# Mutational trials of a minibinder against an Anabaena VapC toxin

The target is a type II toxin-antitoxin system VapC family toxin from an unclassified Anabaena.

Target sequence: MKSEIIIDTSPLVAFIDKSDNFHEWTVEKWKNSRPPLFTCEAVIAESGFLLQNVHGGESAILSLLEAEVIKIPFNLSEEVTVIKQLMQQYQFPCL

Starting binder sequence: MKELRKLRRIFLAGLMRKFLKKGKTVTFIRALYNKNGPYVMYEFTFDPDNPPPPPPIEEVPEEELEEFKNSDFFIFLIIILLAYIYKKN

Computed backbone of the complex, before any changes:
Amino acid sequence: MKSEIIIDTSPLVAFIDKSDNFHEWTVEKWKNSRPPLFTCEAVIAESGFLLQNVHGGESAILSLLEAEVIKIPFNLSEEVTVIKQLMQQYQFPCL
Amino acid sequence: MKELRKLRRIFLAGLMRKFLKKGKTVTFIRALYNKNGPYVMYEFTFDPDNPPPPPPIEEVPEEELEEFKNSDFFIFLIIILLAYIYKKN
């Protein structure tokens, strides 16, 4: 039984940025994983910002999505109720 | 960047709950800081019978709570717009 794998910003950035102290460590982890890995738009936006000074970094993010190595299965319009509930738990106002 | 990190945590929690509602086991991968050494990759596994708890209120600074109240709608719009532009490419 395989679990669905959700990846956060840090391992995505480390995978793309060859100068990252954890690049080789992250690459080994990804080699042992079976695509797709799942994430969300916020991770993509944060990763793009962090990689803006890495040559080809933003393009690499888009290539991973194009190749379906990572996927964003989250449809925000369908999940607004869940998101609003989570924002309330963080004491953020709802829309 | 603080606001985007909060949205990231919220969106990933939402995605995790989506898989849990479908009866799927979820493994969450992130790097965590080790106070005595480098980051470590850490795996969190959750199943439908043991979902993750909500974030504790005390972990969010009071100043960030007030600022986020005023800007959370724009942050959602920015995230949605970026995703839309990305999908059109």
């Amino acid at each position: 039984m395989k679990s669905e794998i959700i990846i956060d910003t840090s391992p995505l950035v480390a995978f793309i940025d060859k100068s990252d102290n954890f690049h080789e460590w992250t690459v080994e982890k990804w080699k042992n994983s079976r695509p797709p890995l799942f994430t969300c738009e916020a991770v993509i936006a944060e990763s793009g910002f962090l990689l803006q000074n890495v040559h080809g970094g933003e393009s690499a993010i888009l290539s991973l999505l194009e190749a379906e190595v990572i996927k964003i299965p989250f449809n925000l319009s369908e999940e607004v109720t869940v998101i609003k509930q989570l924002m309330q738990q963080y004491q953020f106002p709802c829309l | 960047m603080k606001e985007l990190r909060k949205l990231r945590r919220i969106f990933l929690a939402g995605l995790m709950r989506k898989f849990l509602k479908k009866g799927k086991t979820v493994t969450f991968i992130r790097a965590l800081y080790n106070k005595n050494g480098p980051y470590v990759m850490y795996e969190f596994t959750f199943d439908p019978d043991n979902p993750p708890p909500p974030p504790p209120i005390e972990e969010v600074p009071e100043e960030e709570l007030e600022e986020f109240k005023n800007s959370d709608f724009f942050i959602f719009l920015i995230i949605i717009l970026l995703a839309y532009i990305y999908k059109k490419n």

All structures and binding effects described here come from computation rather than measurement.

## Trial 1

The starting binder, the initial baseline, receives isoleucine 29 to leucine and tyrosine 86 to isoleucine. Ile29 touches target Ile5 and pairs its backbone with target Ile6 and Asp8; Tyr86 touches target Leu62. With both mutations, the target is predicted to find the binder an essentially unchanged partner, so the baseline stands. Ile86 has no steady contact, while Leu29 adds target Ile7 and Pro11 and keeps the strand pairing, which may matter more here.

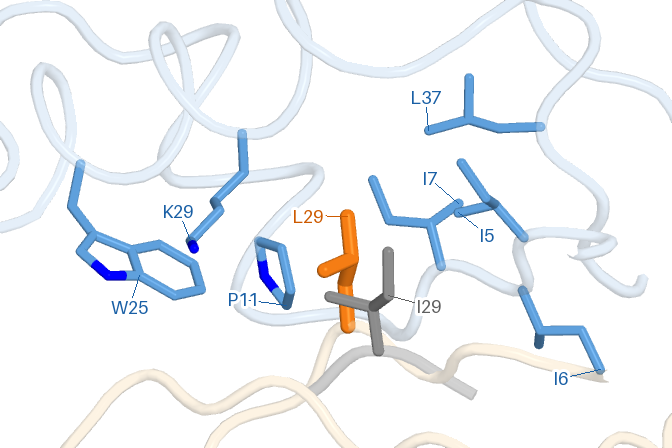
Isoleucine 29 to leucine near target Ile5, Ile7 and Pro11, with the old side chain gray, the new one orange and target residues blue. Each close-up shows one of several predicted models, with close polar atoms joined by dashes; a bond that most other predictions lack is treated as absent in the text.

## Trial 2

The mutations are leucine 4 to alanine and tyrosine 39 to lysine. Leu4 lies against target Ala42, Ala45 and Glu46, and Tyr39 against target Phe22. Predicted binding is largely unaffected, and neither is kept. The pose shifts and Ala4 loses steady contact, but Lys39 still reaches Phe22. Neither original side chain appears essential.

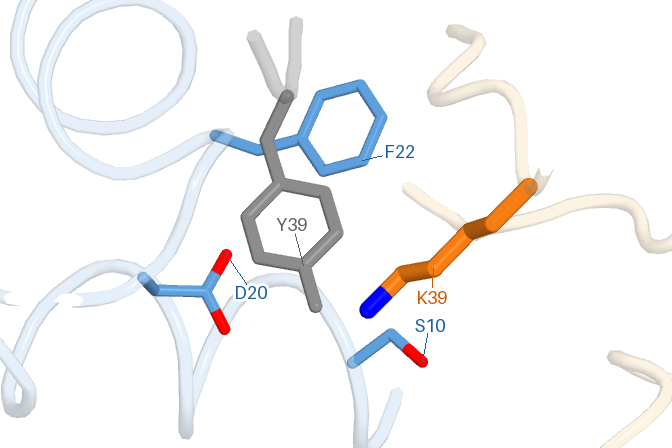
Tyrosine 39 to lysine near target Phe22, with the old binder laid onto the new pose.

## Trial 3

Proline 55 to serine alters a loop residue resting on target Tyr90. The mutation is predicted to leave binding about the same and is dropped. The pose shifts and Ser55 only grazes target Gln89, suggesting that the proline contact contributes little.

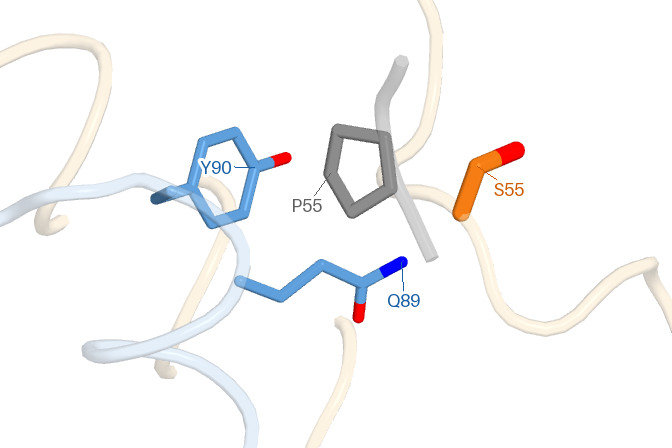
Proline 55 to serine near target Gln89 and Tyr90.

## Trial 4

Arginine 30 to threonine replaces a first-strand residue that forms a salt bridge with target Asp8. Following this mutation, the binder is predicted to bind more strongly, and it becomes the baseline. Thr30 hydrogen-bonds to Asp8, binder Arg9 trades a hydrogen bond with target Tyr90 for a salt bridge with Asp8, and binder Arg8 reaches target Thr9. The shorter side chain may relieve crowding around the carboxylate while still offering it a polar partner.

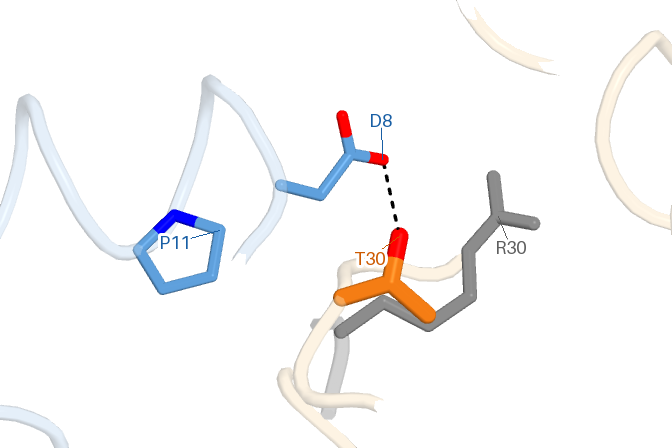
Arginine 30 to threonine near target Asp8 and Pro11.

## Trial 5

Leucine 15 to isoleucine alters a first-helix residue nestled among target Ile6, Phe38, Thr39, Pro73 and Phe74. With it in place, computed binding stays roughly level, and the baseline is retained. Ile15 keeps these neighbours except Phe38, so the patch seems to tolerate different branching.

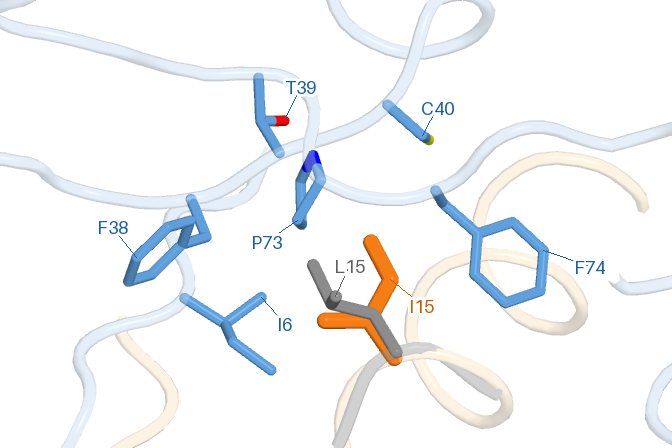
Leucine 15 to isoleucine near target Ile6, Phe38 and Pro73.

## Trial 6

Arginine 9 to lysine accompanies leucine 12 to arginine. Arg9 bridges to target Asp8, and Leu12 sits against target Asp8, Thr39, Cys40 and Val43. The target is expected to find this variant a looser partner, and it is discarded. Lys9 makes no steady contact; Arg12 bridges to Asp8 but leaves Thr39, Cys40 and Val43. The new ion pair may not repay the lost nonpolar packing, though neither mutation is isolated.

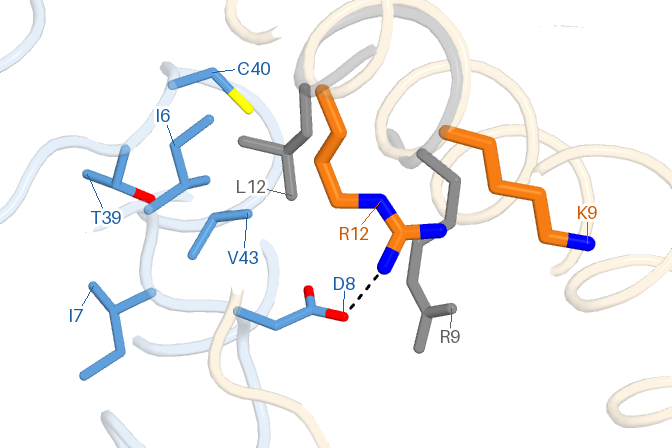
Leucine 12 to arginine and arginine 9 to lysine near target Asp8, Cys40 and Val43.

## Trial 7

The mutations are phenylalanine 11 to glutamine and phenylalanine 19 to leucine. Phe11 contacts target Cys40, Ala42, Leu76 and Ile83; Phe19 covers target Glu4, Ile6 and Phe38. Modelled binding is little affected, and the baseline holds. Leu19 retains only Ile6. Gln11 touches target Cys40 and Phe74 and hydrogen-bonds to the backbone of target Glu41 and Ala42, possibly offsetting the lost aromatic packing.

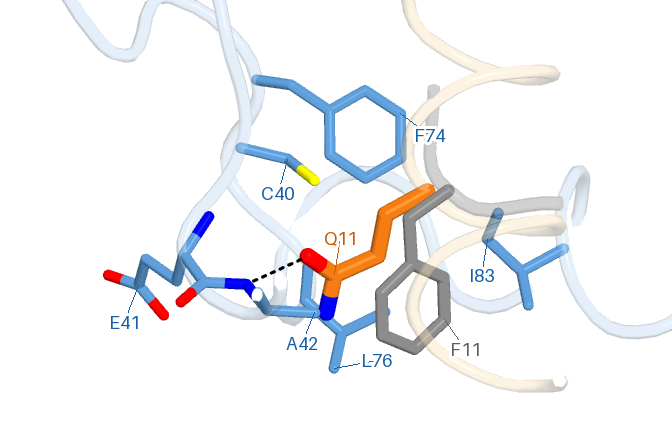
Phenylalanine 11 to glutamine near target Cys40, Glu41 and Ala42.

## Trial 8

Leucine 15 to glutamate puts a charge against the largely nonpolar patch around target Ile6, Phe38 and Pro73. It is predicted to leave binding essentially unchanged and is not adopted. Glu15 keeps only Ile6 and Pro73, perhaps touching them with its methylene groups while the carboxylate stays solvated.

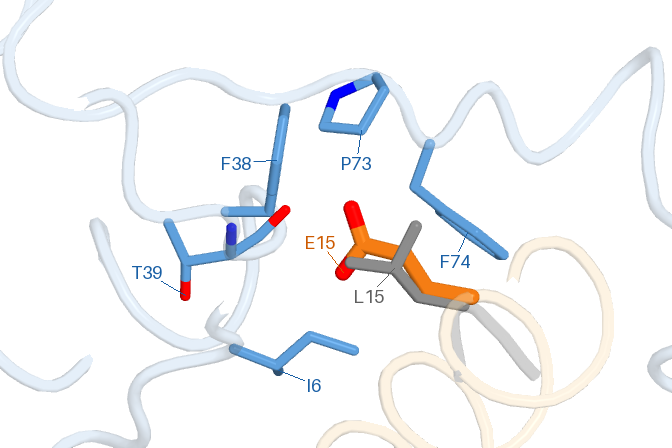
Leucine 15 to glutamate near target Ile6 and Pro73.

## Trial 9

Glutamate 43 to leucine replaces a second-strand residue that forms a salt bridge with target Lys29. Afterwards, the binder is expected to bind about as strongly as before, and the baseline stays. Leu43 still lies against Lys29, while binder Arg9 loses its bridge to target Asp8. Both ion pairs appear dispensable, perhaps because water competes for surface charges.

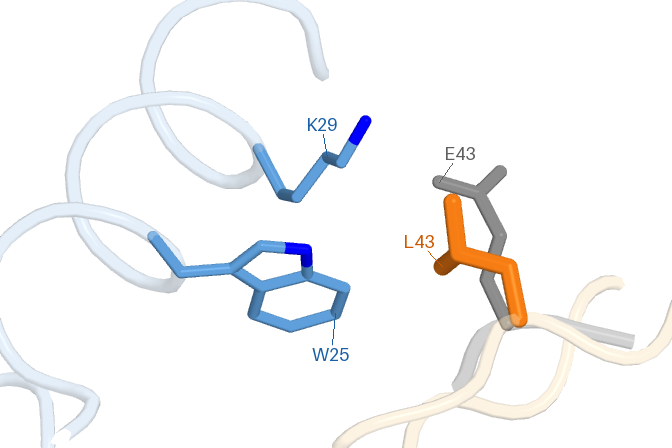
Glutamate 43 to leucine near target Trp25 and Lys29.

## Trial 10

Lysine 18 to glutamine accompanies valine 40 to arginine. Lys18 bridges to target Glu79, and Val40 just brushes target Phe22. With both in place, predicted binding stays about level, and neither is kept. Gln18 still touches Glu79 and Arg40 remains marginal, suggesting that this salt bridge is also optional.

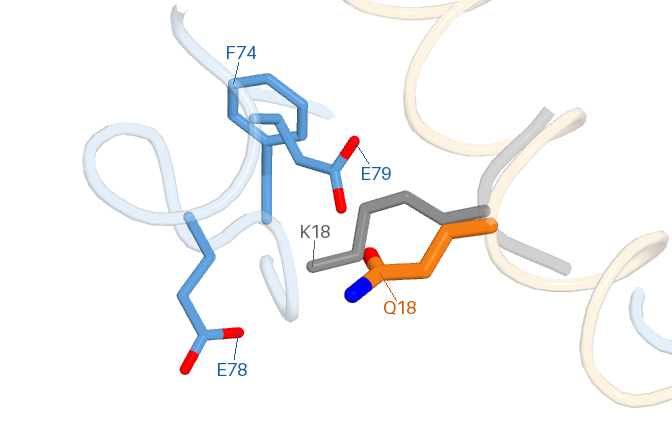
Lysine 18 to glutamine near target Glu79.

## Trial 11

Leucine 15 to valine shortens the side chain facing target Ile6, Phe38, Thr39, Pro73 and Phe74. The target is predicted to find this an equivalent partner, so the baseline remains. Val15 keeps Ile6, Pro73 and Phe74; filling the patch completely seems unnecessary.

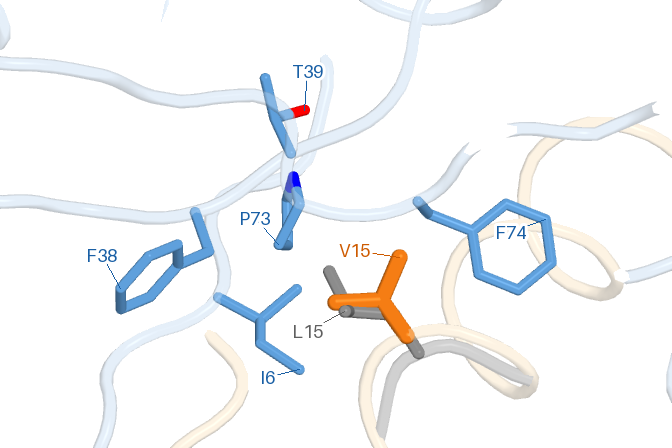
Leucine 15 to valine near target Ile6, Pro73 and Phe74.

## Trial 12

The mutations are leucine 15 to tryptophan and methionine 41 to tryptophan. Leu15 occupies the patch around target Ile6 and Pro73, while Met41 touches target Ser10, Pro11, Phe22 and Trp25. Predicted binding suffers, and both are discarded. The complex cannot be modelled reliably, so the new contacts are unknown. Either indole ring, or both, may be too bulky.

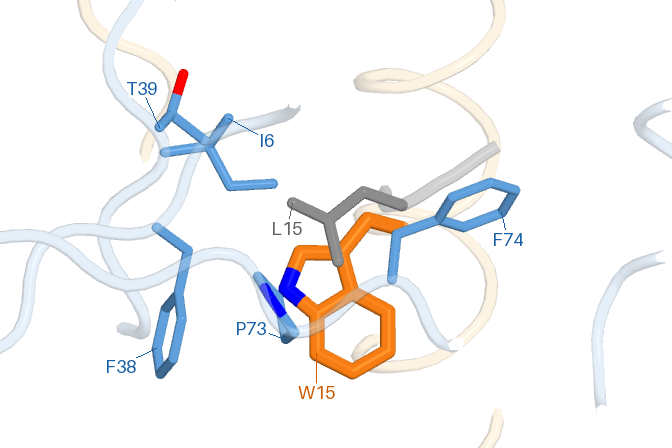
Leucine 15 to tryptophan near target Ile6, Phe38 and Pro73.

## Trial 13

Methionine 16 to tryptophan enlarges a residue that only skims target Ile6. It is predicted to weaken binding and is dropped. Trp16 is equally marginal. Binder Arg9 loses target Asp8 and binder Leu82 loses target Tyr90, but both losses are tolerated in trial 9, so the contacts do not explain the result.

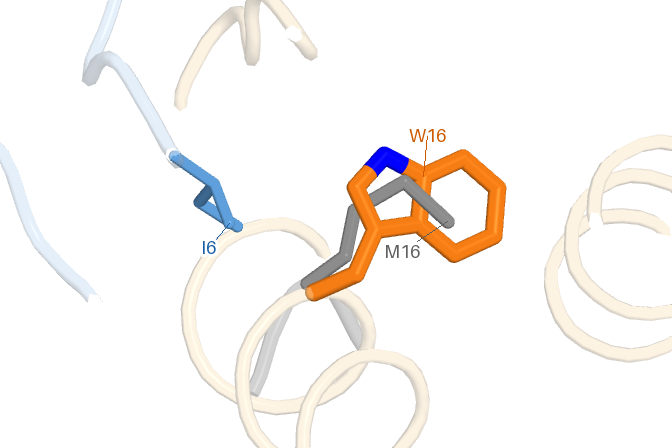
Methionine 16 to tryptophan near target Ile6.

## Trial 14

Phenylalanine 11 to valine accompanies tyrosine 39 to phenylalanine. Phe11 contacts target Cys40, Ala42, Leu76 and Ile83, and Tyr39 now only grazes target Phe22. Following these mutations, the binder is predicted to bind more weakly, and the baseline stands. The pose shifts, Phe39 settles against Phe22, and Val11 touches only target Cys40 and Phe74. Valine offers neither phenylalanine's reach nor glutamine's side-chain hydrogen bonds, a plausible cause, though the mutation at 39 may contribute.

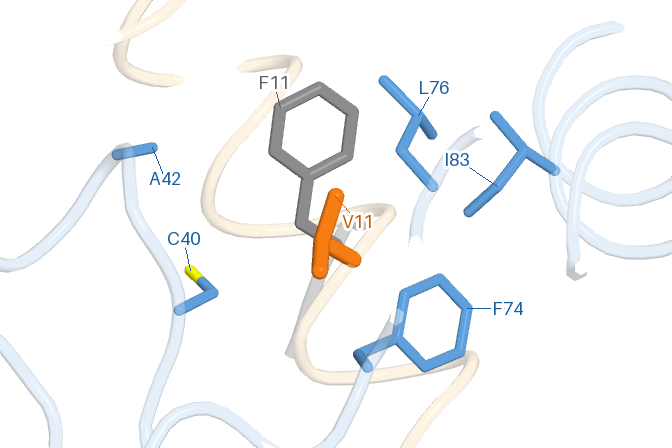
Phenylalanine 11 to valine near target Cys40, Leu76 and Ile83.

## Trial 15

Isoleucine 29 to leucine is paired with proline 56 to phenylalanine. Ile29 now touches target Ile5, Pro11 and Trp25; Pro56 has no steady target contact. With both in place, computed binding stays roughly level, and neither is adopted. The pose shifts and Phe56 finds no stable partner. Leu29 exchanges Trp25 for target Ile7 and preserves the strand pairing, apparently an even trade here.

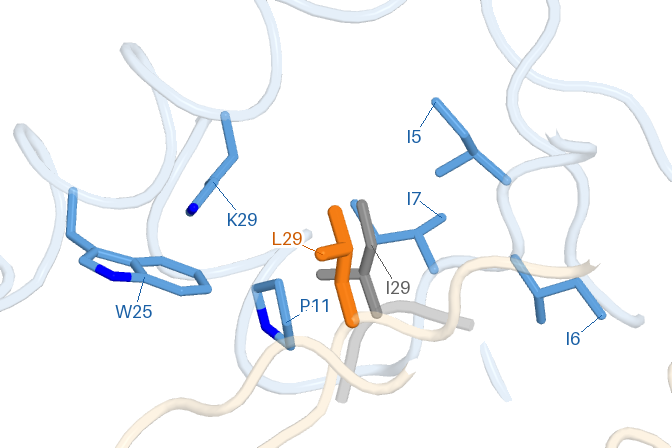
Isoleucine 29 to leucine near target Ile7, Pro11 and Trp25.

## Trial 16

The mutations are glutamate 3 to aspartate and glutamate 43 to alanine. Glu3 brushes target Cys94 and Leu95, and Glu43 bridges to target Lys29. The target is predicted to find this variant a far tighter partner, and it becomes the baseline. Asp3 has no steady contact, while Ala43 still touches Lys29. Binder Met41 gains target Ala14, Phe11 gains target Phe74, and Arg17 gains target Val82. Since leucine at 43 brings no predicted gain, alanine's small size may let the sheet settle closer, but neither mutation can be credited alone.

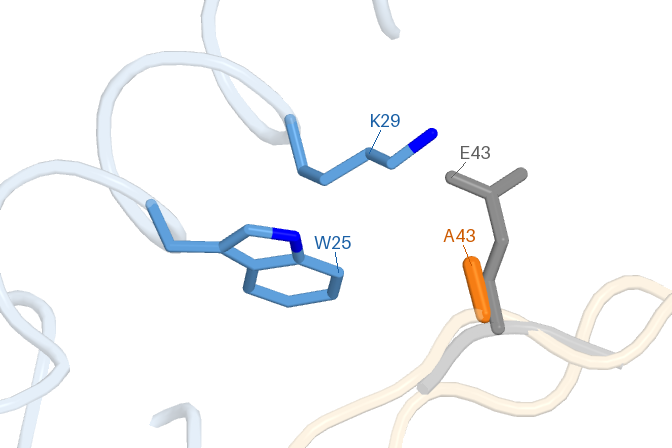
Glutamate 43 to alanine near target Trp25 and Lys29.

## Trial 17

Isoleucine 29 to leucine is made alone, where Ile29 touches target Ile5, Pro11 and Trp25. Predicted binding suffers severely, and the baseline is retained. Leu29 again exchanges Trp25 for target Ile7 with the pairing intact, but binder Met41 loses target Ala14 and Ala43 loses target Lys29. The sheet may now fit too closely for a shape tolerated, alongside other mutations, on earlier baselines.

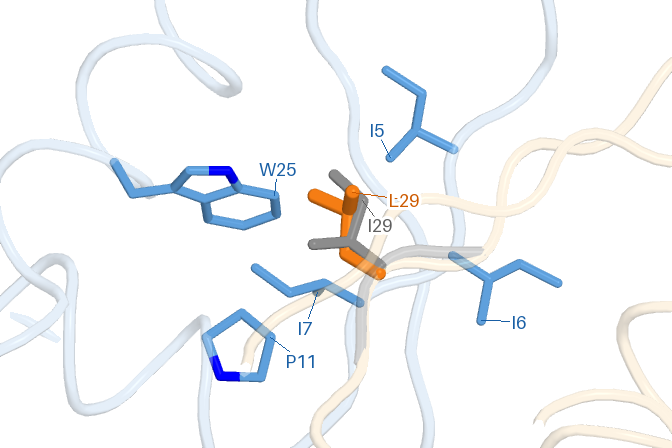
Isoleucine 29 to leucine near target Ile5, Ile7 and Trp25.

## Trial 18

Leucine 12 to phenylalanine accompanies glycine 14 to leucine. Leu12 contacts target Ile6, Asp8, Thr39, Cys40 and Val43, while Gly14 lightly touches target Ile83 and Leu86. The pair is predicted to weaken binding greatly and is discarded. Phe12 keeps the same neighbours and Leu14 reaches target Phe74, Glu79 and Val82, but binder Arg8 loses its hydrogen bond to target Thr9 and its packing against target Glu46. Extra bulk at either position may unseat the helix.

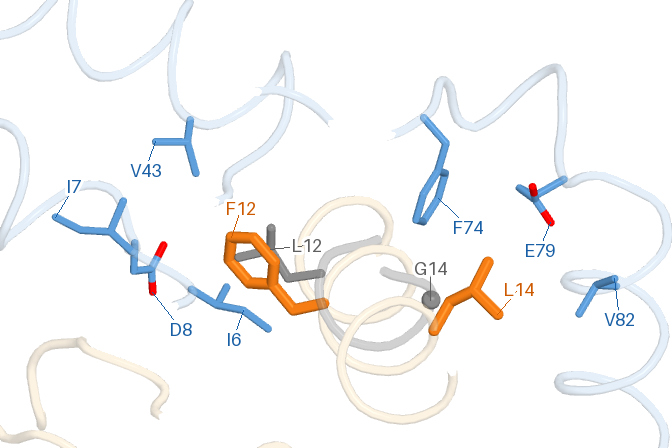
Leucine 12 to phenylalanine and glycine 14 to leucine near target Asp8, Val43, Phe74 and Val82.

## Trial 19

Phenylalanine 28 to isoleucine alters a first-strand residue lying against target Ile6 and Asp8. Following this mutation, the binder is expected to bind more weakly, and the baseline stays. Ile28 retains only Ile6, and binder Pro38 loses target Phe22. The broad ring probably covers the target strand better.

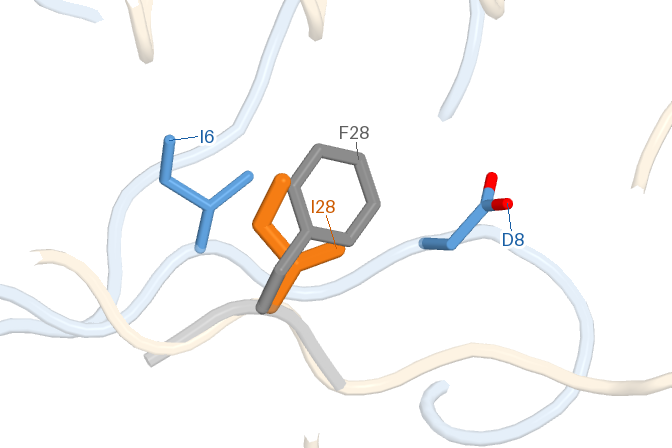
Phenylalanine 28 to isoleucine near target Ile6 and Asp8.

## Final design and target preferences

The best design comes from trial 16 and carries arginine 30 to threonine, glutamate 3 to aspartate and glutamate 43 to alanine. It is predicted to bind far better than the starting binder, with a confidently modelled interface.

Final binder sequence: MKDLRKLRRIFLAGLMRKFLKKGKTVTFITALYNKNGPYVMYAFTFDPDNPPPPPPIEEVPEEELEEFKNSDFFIFLIIILLAYIYKKN

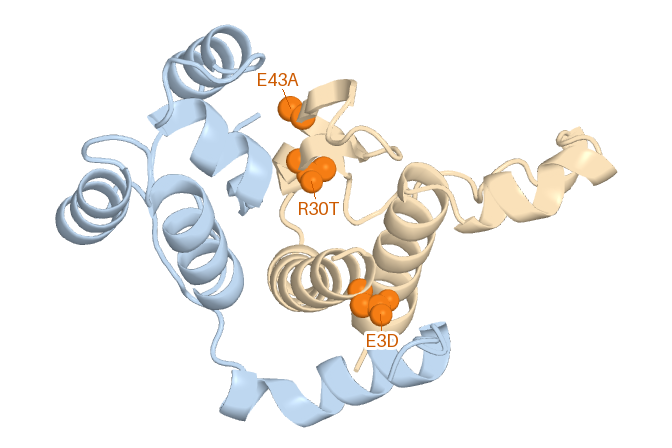
The final complex, with the target pale blue, the binder pale orange and side chains that differ from the start as orange spheres.

The predictions favor a binder whose first strand pairs, through Thr25, Thr27 and Ile29, with the backbone of target Glu4, Ile6 and Asp8. On that strand they favor an aromatic ring at 28, isoleucine at 29, and threonine over arginine at 30 to hydrogen-bond with target Asp8. On the second strand, the best design has flexible Met41 against target Pro11, Ala14 and Trp25, and small Ala43 facing target Lys29.

In the first helix, the predictions favor retaining Leu12 against target Cys40 and Val43, small Gly14, and Arg8 bridging target Asp8 and Glu46, although none is tested alone. Position 11 appears to need either reach toward target Leu76 and Ile83 or hydrogen bonds to the nearby backbone. Position 15 accepts isoleucine, valine or glutamate, and the salt bridges from binder positions 9, 18 and 43 appear optional.

The predictions disfavor tryptophan at 16, leucine at 29 in the final design, and isoleucine at 28. They also disfavor variants that add bulk at 12 and 14 or at 15 and 41, or that place arginine at 12 or valine at 11, though these changes are tested only in pairs.